The target was small ribosomal subunit protein eS6 from Methanocaldococcus jannaschii.

Target sequence: MPTAKFVVADPKTGRCYQIEADNTPLVGKKIGEVFDGKIIGLEGYKLQIRGGTDSSGFPMRPDIHGSRKVRVLLSAPPGFKPKRKGERRRKTVRGNTIAPDIVQINVKVVEYGEKSIPELLGLEGGENQEQ

Starting minibinder sequence: DEEEEAKERLQRIMDALMFALFAAEDKDVEKAKEYIKKARDAWDDFLKHNGDYLAKERRDIFTSILNFLEKYDGSGTYDVMYYIQYIKNFLLNQ

Predicted complex (target, then binder):
């Protein structure tokens, strides 16, 4: 089973946590939807889907529906050399819907459980990865 | 140890970039600029203490993208969202 890396942002502390978990329960859900944190080990929490990245490195866009890849025109930083001033380059992005190949999922805490995230992840014991 | 210190400094950059991304998505330009500044400060601290943890080419790309992000003024929000996520991939794939 491929896992996804969930990047869990806690706005109260300004910290993010990485949790590997199965993305299957989220397939078909869209950016903006809230889900029960229990499915990634954060019992009592509610989490909002904010975005993600597929296995090819292409980021999700909230304004594009579905799960398909789309080519968009974006400005480039200087290290990505536009050939003319103001020239935009085509970059690949994908739609706002979680698909099985979304391997990084960005989520934001919108409702807190009784235990802190470090406590639920066992980070207070010293052997687990810390923020 | 030095590897753990590097990882902690990279995590501070990740934290700042994630909240910058959320602020840009929410069209909160001032908060996005604040978090981009935090990411710059964390990157400068990383370069000072752990810079050789990354190859020079990767450091140059990262710095170039941060220079681009620091120009964010509320226009080009999708450019900023894209390149924040591009930088994050370097951090998660280290």
């Amino acid at each position: 089973m491929p896992t996804a890396k969930f990047v869990v942002a806690d706005p109260k502390t300004g910290r993010c946590y990485q949790i590997e978990a199965d993305n299957t329960p989220l397939v078909g859900k869209k950016i903006g939807e809230v889900f029960d944190g229990k499915i990634i080990g954060l019992e009592g929490y509610k989490l909002q889907i904010r975005g993600g990245t597929d296995s090819s490195g292409f980021p999700m866009r909230p304004d594009i529906h579905g799960s398909r890849k789309v080519r968009v025109l974006l400005s480039a930083p200087p290290g990505f050399k536009p050939k003319r001033k103001g020239e935009r380059r085509r970059k690949t992005v994908r739609g706002n819907t979680i698909a099985p190949d979304i391997v990084q999922i960005n989520v934001k805490v919108v409702e807190y459980g009784e235990k802190s995230i470090p406590e639920l992840l066992g980070l207070e014991g010293g052997e687990n990865q810390e923020q | 140890d030095e590897e753990e210190e590097a990882k902690e400094r990279l995590q501070r950059i990740m934290d700042a970039l994630m909240f910058a991304l959320f602020a840009a998505e929410d069209k909160d330009v001032e908060k996005a600029k604040e978090y981009i500044k935090k990411a710059r400060d964390a990157w400068d601290d990383f370069l000072k203490h752990n810079g050789d943890y990354l190859a020079k080419e990767r450091r140059d790309i990262f710095t170039s993208i941060l220079n681009f992000l620091e120009k964010y003024d509320g226009s080009g929000t999708y450019d900023v969202m894209y390149y924040i996520q591009y930088i994050k991939n370097f951090l998660l794939n280290q």

All structures and binding outcomes described here were predicted by computation, not measured.

## Round 1: Y82A

Y82A was examined first, and it diminished predicted binding. On binder helix 4, Y82 had rested against target P59, L74, K91 and V93, whereas alanine touched only target P78. A methyl group probably could not replace a ring covering this largely nonpolar patch. The starting sequence remained the working design.

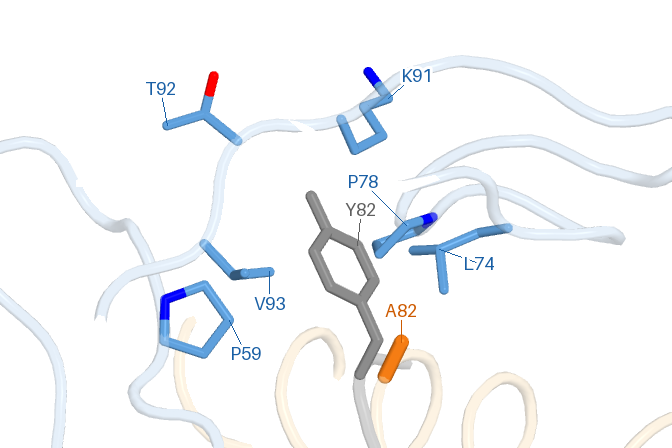
Y82A near target P59, L74, K91 and V93, with the old side chain gray, the new one orange and target residues blue. These views use one predicted model apiece and draw its polar contacts as dashes; the discussion ignores those that don't recur across predictions.

## Round 2: F22K, E25W, Y86K

F22K, E25W and Y86K were expected to weaken binding greatly and were dropped. Previously, binder F22 had touched target A9, R50 and K108, binder E25 had paired with R50, and binder Y86 had met target F80. The variant could not be placed reliably, so its contacts were unknown. Adding a positive charge and removing a negative one beside two basic target residues may have contributed.

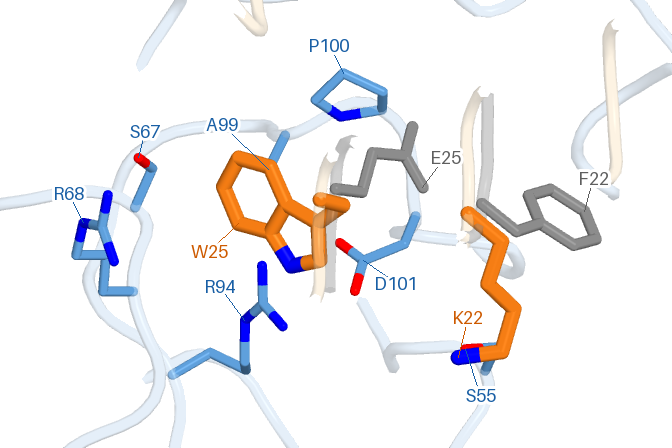
E25W and F22K, with the old binder overlaid on the new pose, near target S55, R68, R94 and D101.

## Round 3: F22L

Per the model, F22L probably boosted affinity. On helix 1, leucine kept the contacts with target R50 and K108, including a backbone hydrogen bond to R50. It gave up target A9, which binder M18 picked up, while binder F19 gained target R15 and C16. The smaller side chain may have let the helix settle better against the target's strands. F22L entered the working design.

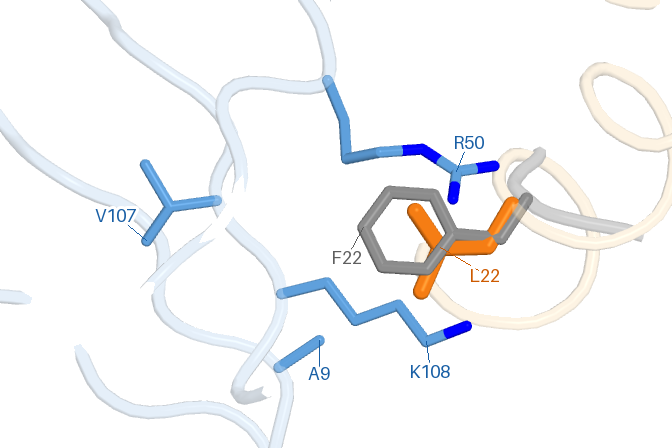
F22L beside target A9, R50, V107 and K108.

## Round 4: L21N, Y78H, D79N

In predicted binding, L21N, Y78H and D79N were a step backward and were not kept. Binder position 21 lost its faint contact with target N106. Histidine preserved the tyrosine's contacts with target R61 and D63, while binder N79 held the backbone of target S75 but not its side chain. Binder D15 also lost its hydrogen bond to target C16, so weaker polar anchoring was a possible cause.

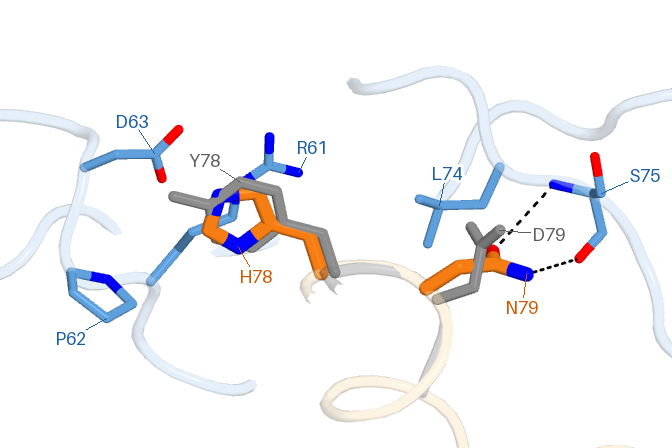
Y78H and D79N near target R61, D63, L74 and S75.

## Round 5: M14L, E25Q, N89F, L92A

This round examined M14L, E25Q, N89F and L92A, which slightly enhanced modelled binding. Binder F89 replaced a hydrogen bond to target T53 with packing across T53, G57, V103 and Q104. Binder Q25 exchanged a salt bridge with target R50 for hydrogen bonds to its side chain and backbone. Binder L14 and A92 both lost target V7, perhaps offsetting some benefit. All four changes were carried forward.

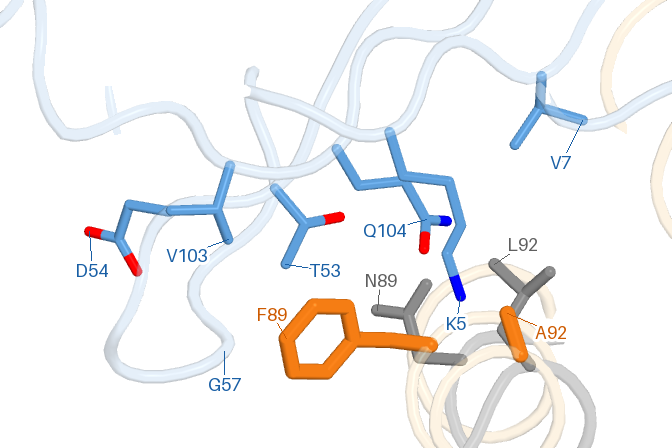
N89F and L92A among target K5, V7, T53, G57, V103 and Q104.

## Round 6: M18V, Y78Q, D79S, A92Q

M18V, Y78Q, D79S and A92Q were expected to weaken binding. Binder M18 had spanned target V7, A9, C16 and N106, but valine reached only C16. On helix 4, Q78 lost target P62 and D63, and S79 lost target L74. New packing by binder Q92 on target K5, Q18 and Q104 apparently did not compensate, and the working design stood.

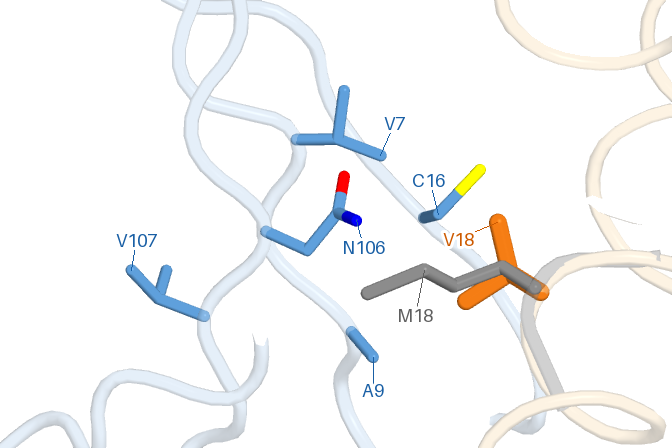
M18V facing target V7, A9, C16 and N106.

## Round 7: L22E, D26W, K88M

According to the model, L22E, D26W and K88M probably lowered affinity. Binder E22 formed salt bridges with target R50 and K108, but binder W26 replaced its own bridge to R50 with packing, and binder M88 lost a hydrogen bond to target N106. The new charge pairs may not have repaid the cost of stripping water from glutamate. None was kept.

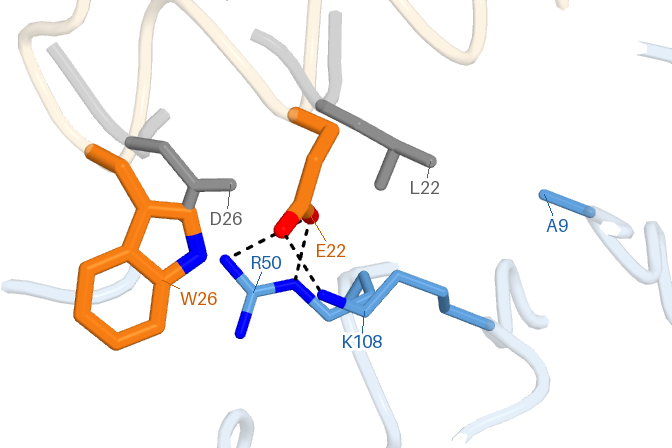
L22E and D26W beside target A9, R50 and K108.

## Round 8: L21F, G76L, K88L

In computed binding, L21F, G76L and K88L were an improvement and joined the working design. Binder position 21 went from grazing target N106 to lying against target R50, plausibly because aromatic rings pair well with arginine. Binder L76, in a loop, only brushed target S75, and binder L88 gave up the hydrogen bond to N106. Binder Q11 and Q85 gained hydrogen bonds to the target backbone at C16 and G52, respectively. No single change could be credited.

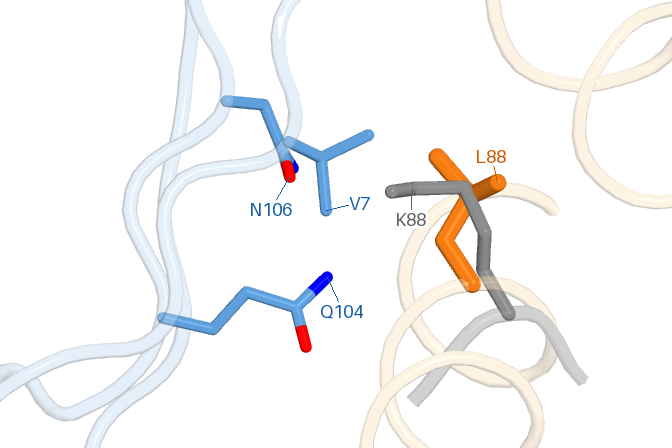
K88L near target V7, Q104 and N106.

## Round 9: L76G, F89N, A92L

The reversions L76G, F89N and A92L were examined next, and predicted binding was essentially unaffected. Glycine removed only a marginal contact. Binder N89 kept just target T53 from the ring's patch, while binder L92 gained target V7, Q18 and Q104. Packing lost at one position may have been recovered a helical turn away. The working design was retained.

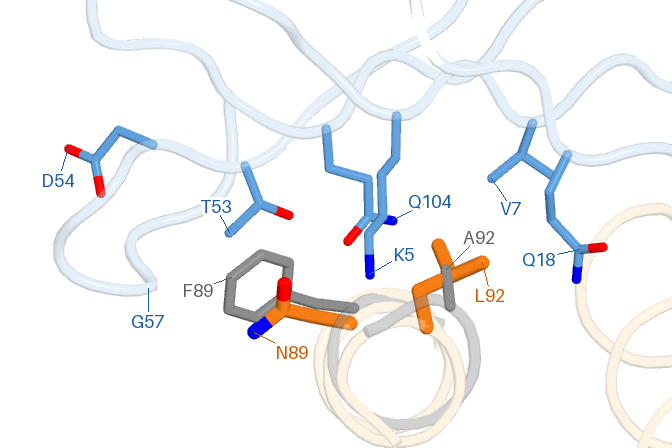
A92L and F89N among target V7, Q18, T53 and Q104.

## Round 10: D26F, I65V, Y82E

D26F, I65V and Y82E were expected to weaken binding and were discarded. Binder F26 touched target R50 without the former salt bridge, and binder V65 lost target P78. Binder E82 kept target P59 and L74 but lost K91 and V93. This echoed rounds 1 and 7, suggesting a preference for a ring at binder position 82 and an acid at 26.

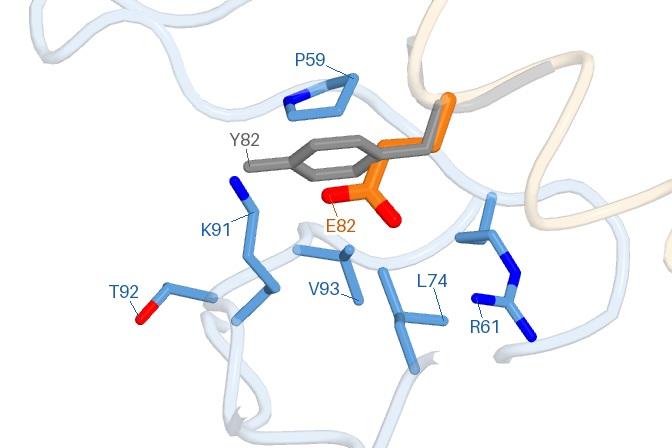
Y82E near target P59, L74, K91 and V93.

## Round 11: D79Q

Per the model, D79Q probably did not alter affinity. Like aspartate, glutamine lay against target L74 and hydrogen-bonded to the backbone of target S75, so the negative charge appeared dispensable here. Binder Y83 lost its own bond to that backbone at no evident cost. The working design kept D79.

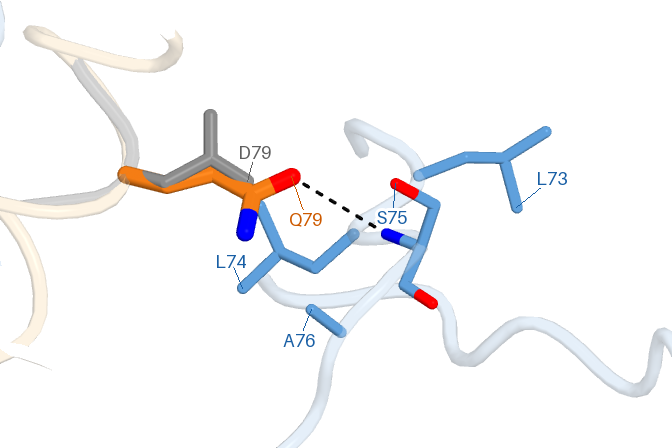
D79Q alongside target L73, L74, S75 and A76.

## Round 12: Y83L

For predicted binding, Y83L was neither a gain nor a loss, and it was not adopted. The tyrosine had bonded to the backbone of target S75 and touched P78, whereas leucine met target P77 and F80. Binder helix 3 also gained contacts there, suggesting that this target loop accepted alternative packing arrangements.

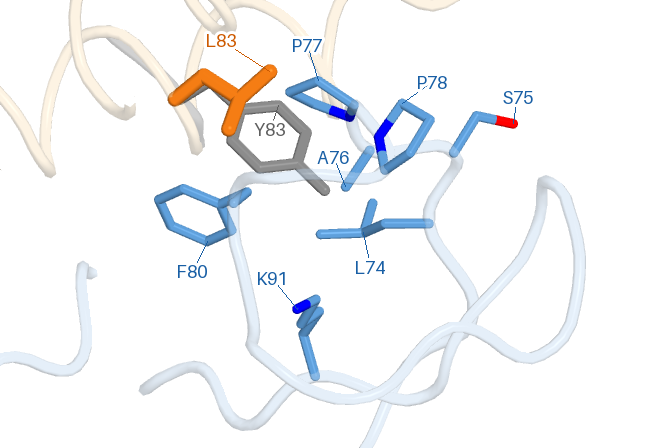
Y83L beside target S75, P77, P78 and F80.

## Round 13: I61W, F68V, F89T

Here I61W, F68V and F89T were examined, and they diminished modelled binding. On helix 3, W61 found no lasting partner and V68 shifted from target S75 to P77 and P78. Binder T89 hydrogen-bonded to target T53 but lost G57, V103 and Q104. Unlike in round 9, there was no leucine at binder position 92 that might have compensated. The changes were dropped.

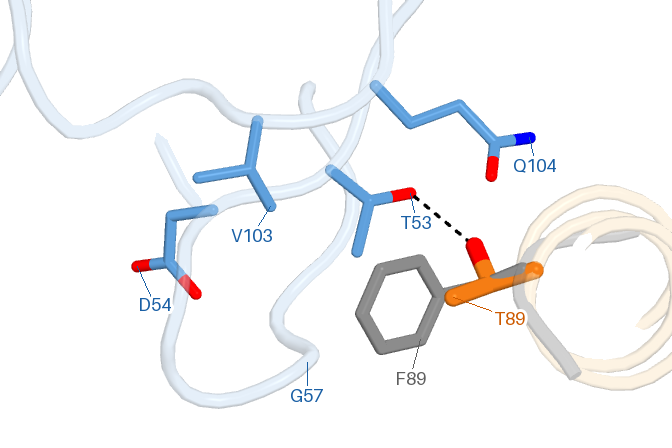
F89T near target T53, G57, V103 and Q104.

## Round 14: D15N, Q25E, F89N, A92L

D15N, Q25E, F89N and A92L were expected to weaken binding slightly and were set aside. Binder N15 kept the aspartate's contacts with target R15 and C16, and binder E25 traded hydrogen bonds with target R50 for a salt bridge. Binder position 89 lost packing and 92 gained it, much as in round 9. The contacts did not clearly explain the small decline.

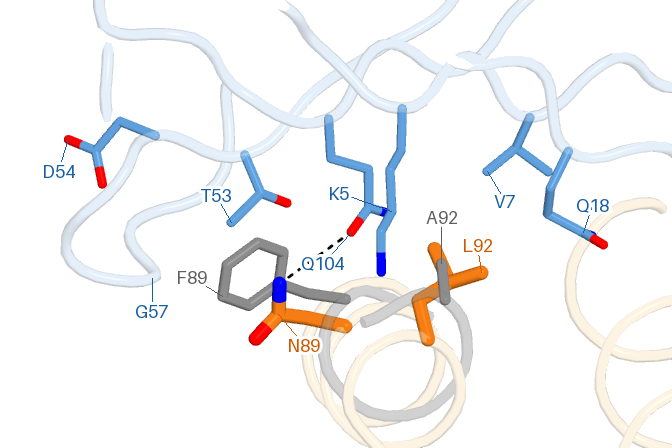
A92L and F89N near target K5, V7, Q18, T53 and Q104.

## Round 15: Q11R, M18N, Q25E, Y53F

The model indicated that Q11R, M18N, Q25E and Y53F probably left affinity unchanged. Binder R11 lost hydrogen bonds to target C16 and Q18 and sat near the like-charged target R15. Binder N18 lost target V7 and A9 but hydrogen-bonded to N106. That bond and the salt bridge from binder E25 to target R50 may have balanced the losses. Binder position 53 stayed off the interface, and the working design stood.

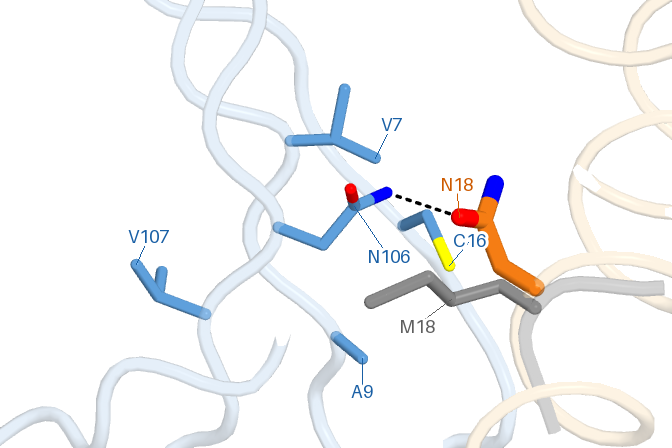
M18N facing target V7, A9, C16 and N106.

## Round 16: I61E, Q85W, A92L

In modelled binding, I61E, Q85W and A92L were a small step backward and were not kept. Binder Q85 had hydrogen-bonded to the target backbone at G52 and M60. Tryptophan instead bonded to target T53 and covered G57, which binder F89 lost, so the rings may have competed for space. Binder E61 lost a faint contact with target P78, while binder L92 gained target V7 and Q18.

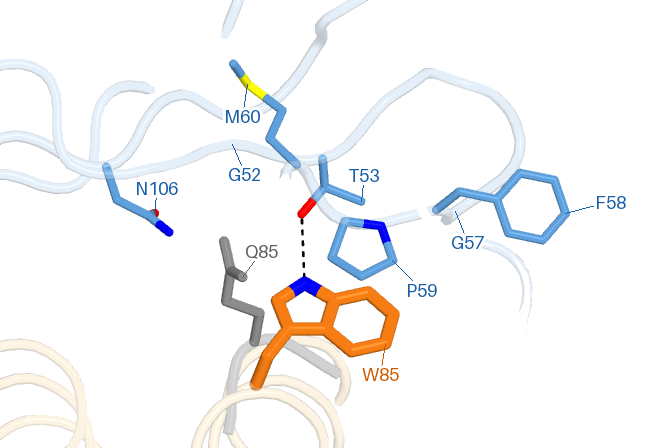
Q85W among target G52, T53, G57, P59 and M60.

## Round 17: L22W, Y78F, Q85S, F89D

L22W, Y78F, Q85S and F89D were examined together and sharply diminished predicted binding. Binder W22 added target A9 and V107, but its bulk may have displaced its neighbours: binder M18 lost A9, and binder F21 lost target R50. Binder S85 lost the bonds to the target backbone, and binder D89 kept only target T53. Binder F78 preserved the tyrosine's contacts. The set was discarded.

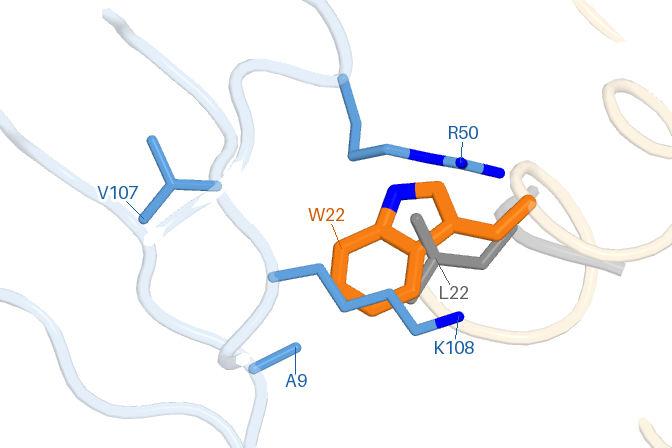
L22W beside target A9, R50, V107 and K108.

## Round 18: M18N, L22I, I61S

M18N, L22I and I61S were expected to leave binding about as it was. Binder N18 touched only target C16, binder I22 kept target K108 and the backbone hydrogen bond to R50, and binder S61 remained peripheral. Binder Q85 also lost its bonds to the target backbone. The contacts did not explain why these losses cost so little. The working design stayed unchanged.

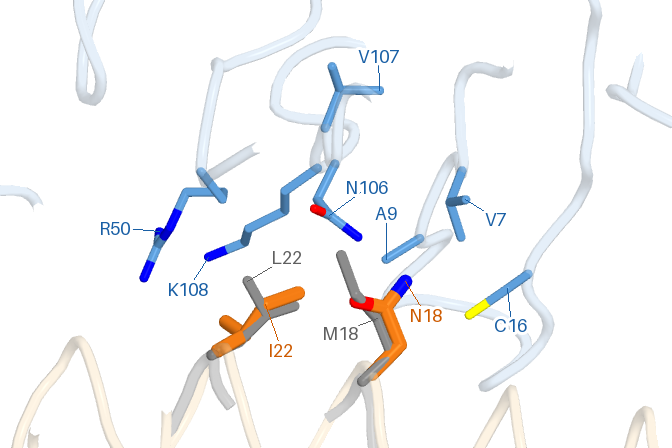
M18N and L22I near target A9, C16, R50, N106 and K108.

## The final design and what the target wanted

The best design came from round 8 and carried M14L, L21F, F22L, E25Q, G76L, K88L, N89F and L92A. It was predicted to bind far better than the starting design, with a confidently modelled interface.

Final sequence: DEEEEAKERLQRILDALMFAFLAAQDKDVEKAKEYIKKARDAWDDFLKHNGDYLAKERRDIFTSILNFLEKYDGSLTYDVMYYIQYILFFLANQ

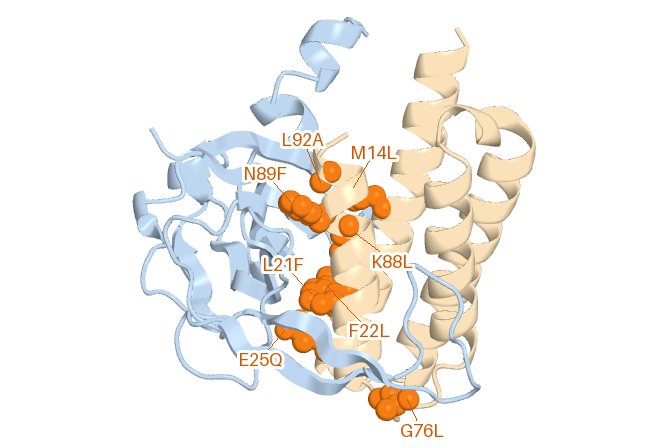
The whole final complex, with the target pale blue, the binder pale orange and side chains that differ from the start as orange spheres.

The predictions favored an interface carried by binder helices 1 and 4. On helix 1, F19 covered the target surface around A9 and C16, while F21, L22, Q25 and D26 surrounded target R50 with a ring, a medium aliphatic side chain, hydrogen bonds and a negative charge. Leucine outperformed phenylalanine at binder position 22, the only gain traced to a single change.

On helix 4, the predictions favored a large ring, Y82, against target P59, L74, K91 and V93. They also favored hydrophobic packing near target Q104, supplied by binder F89 or apparently by L92 instead. Binder Y78 covered target R61 to D63, and binder Q85 reached the target backbone, although its hydrogen bonds did not seem essential. Binder position 79 accepted glutamine, 83 accepted leucine, and 18 tolerated asparagine alongside other changes.

The clearest thing to avoid was trimming binder Y82 to alanine. Less certainly, because the changes came in groups, the predictions disfavored a charge or tryptophan at binder position 22, an aromatic replacement for D26, an acid at 82, and a small polar residue at 89 while 92 remained alanine.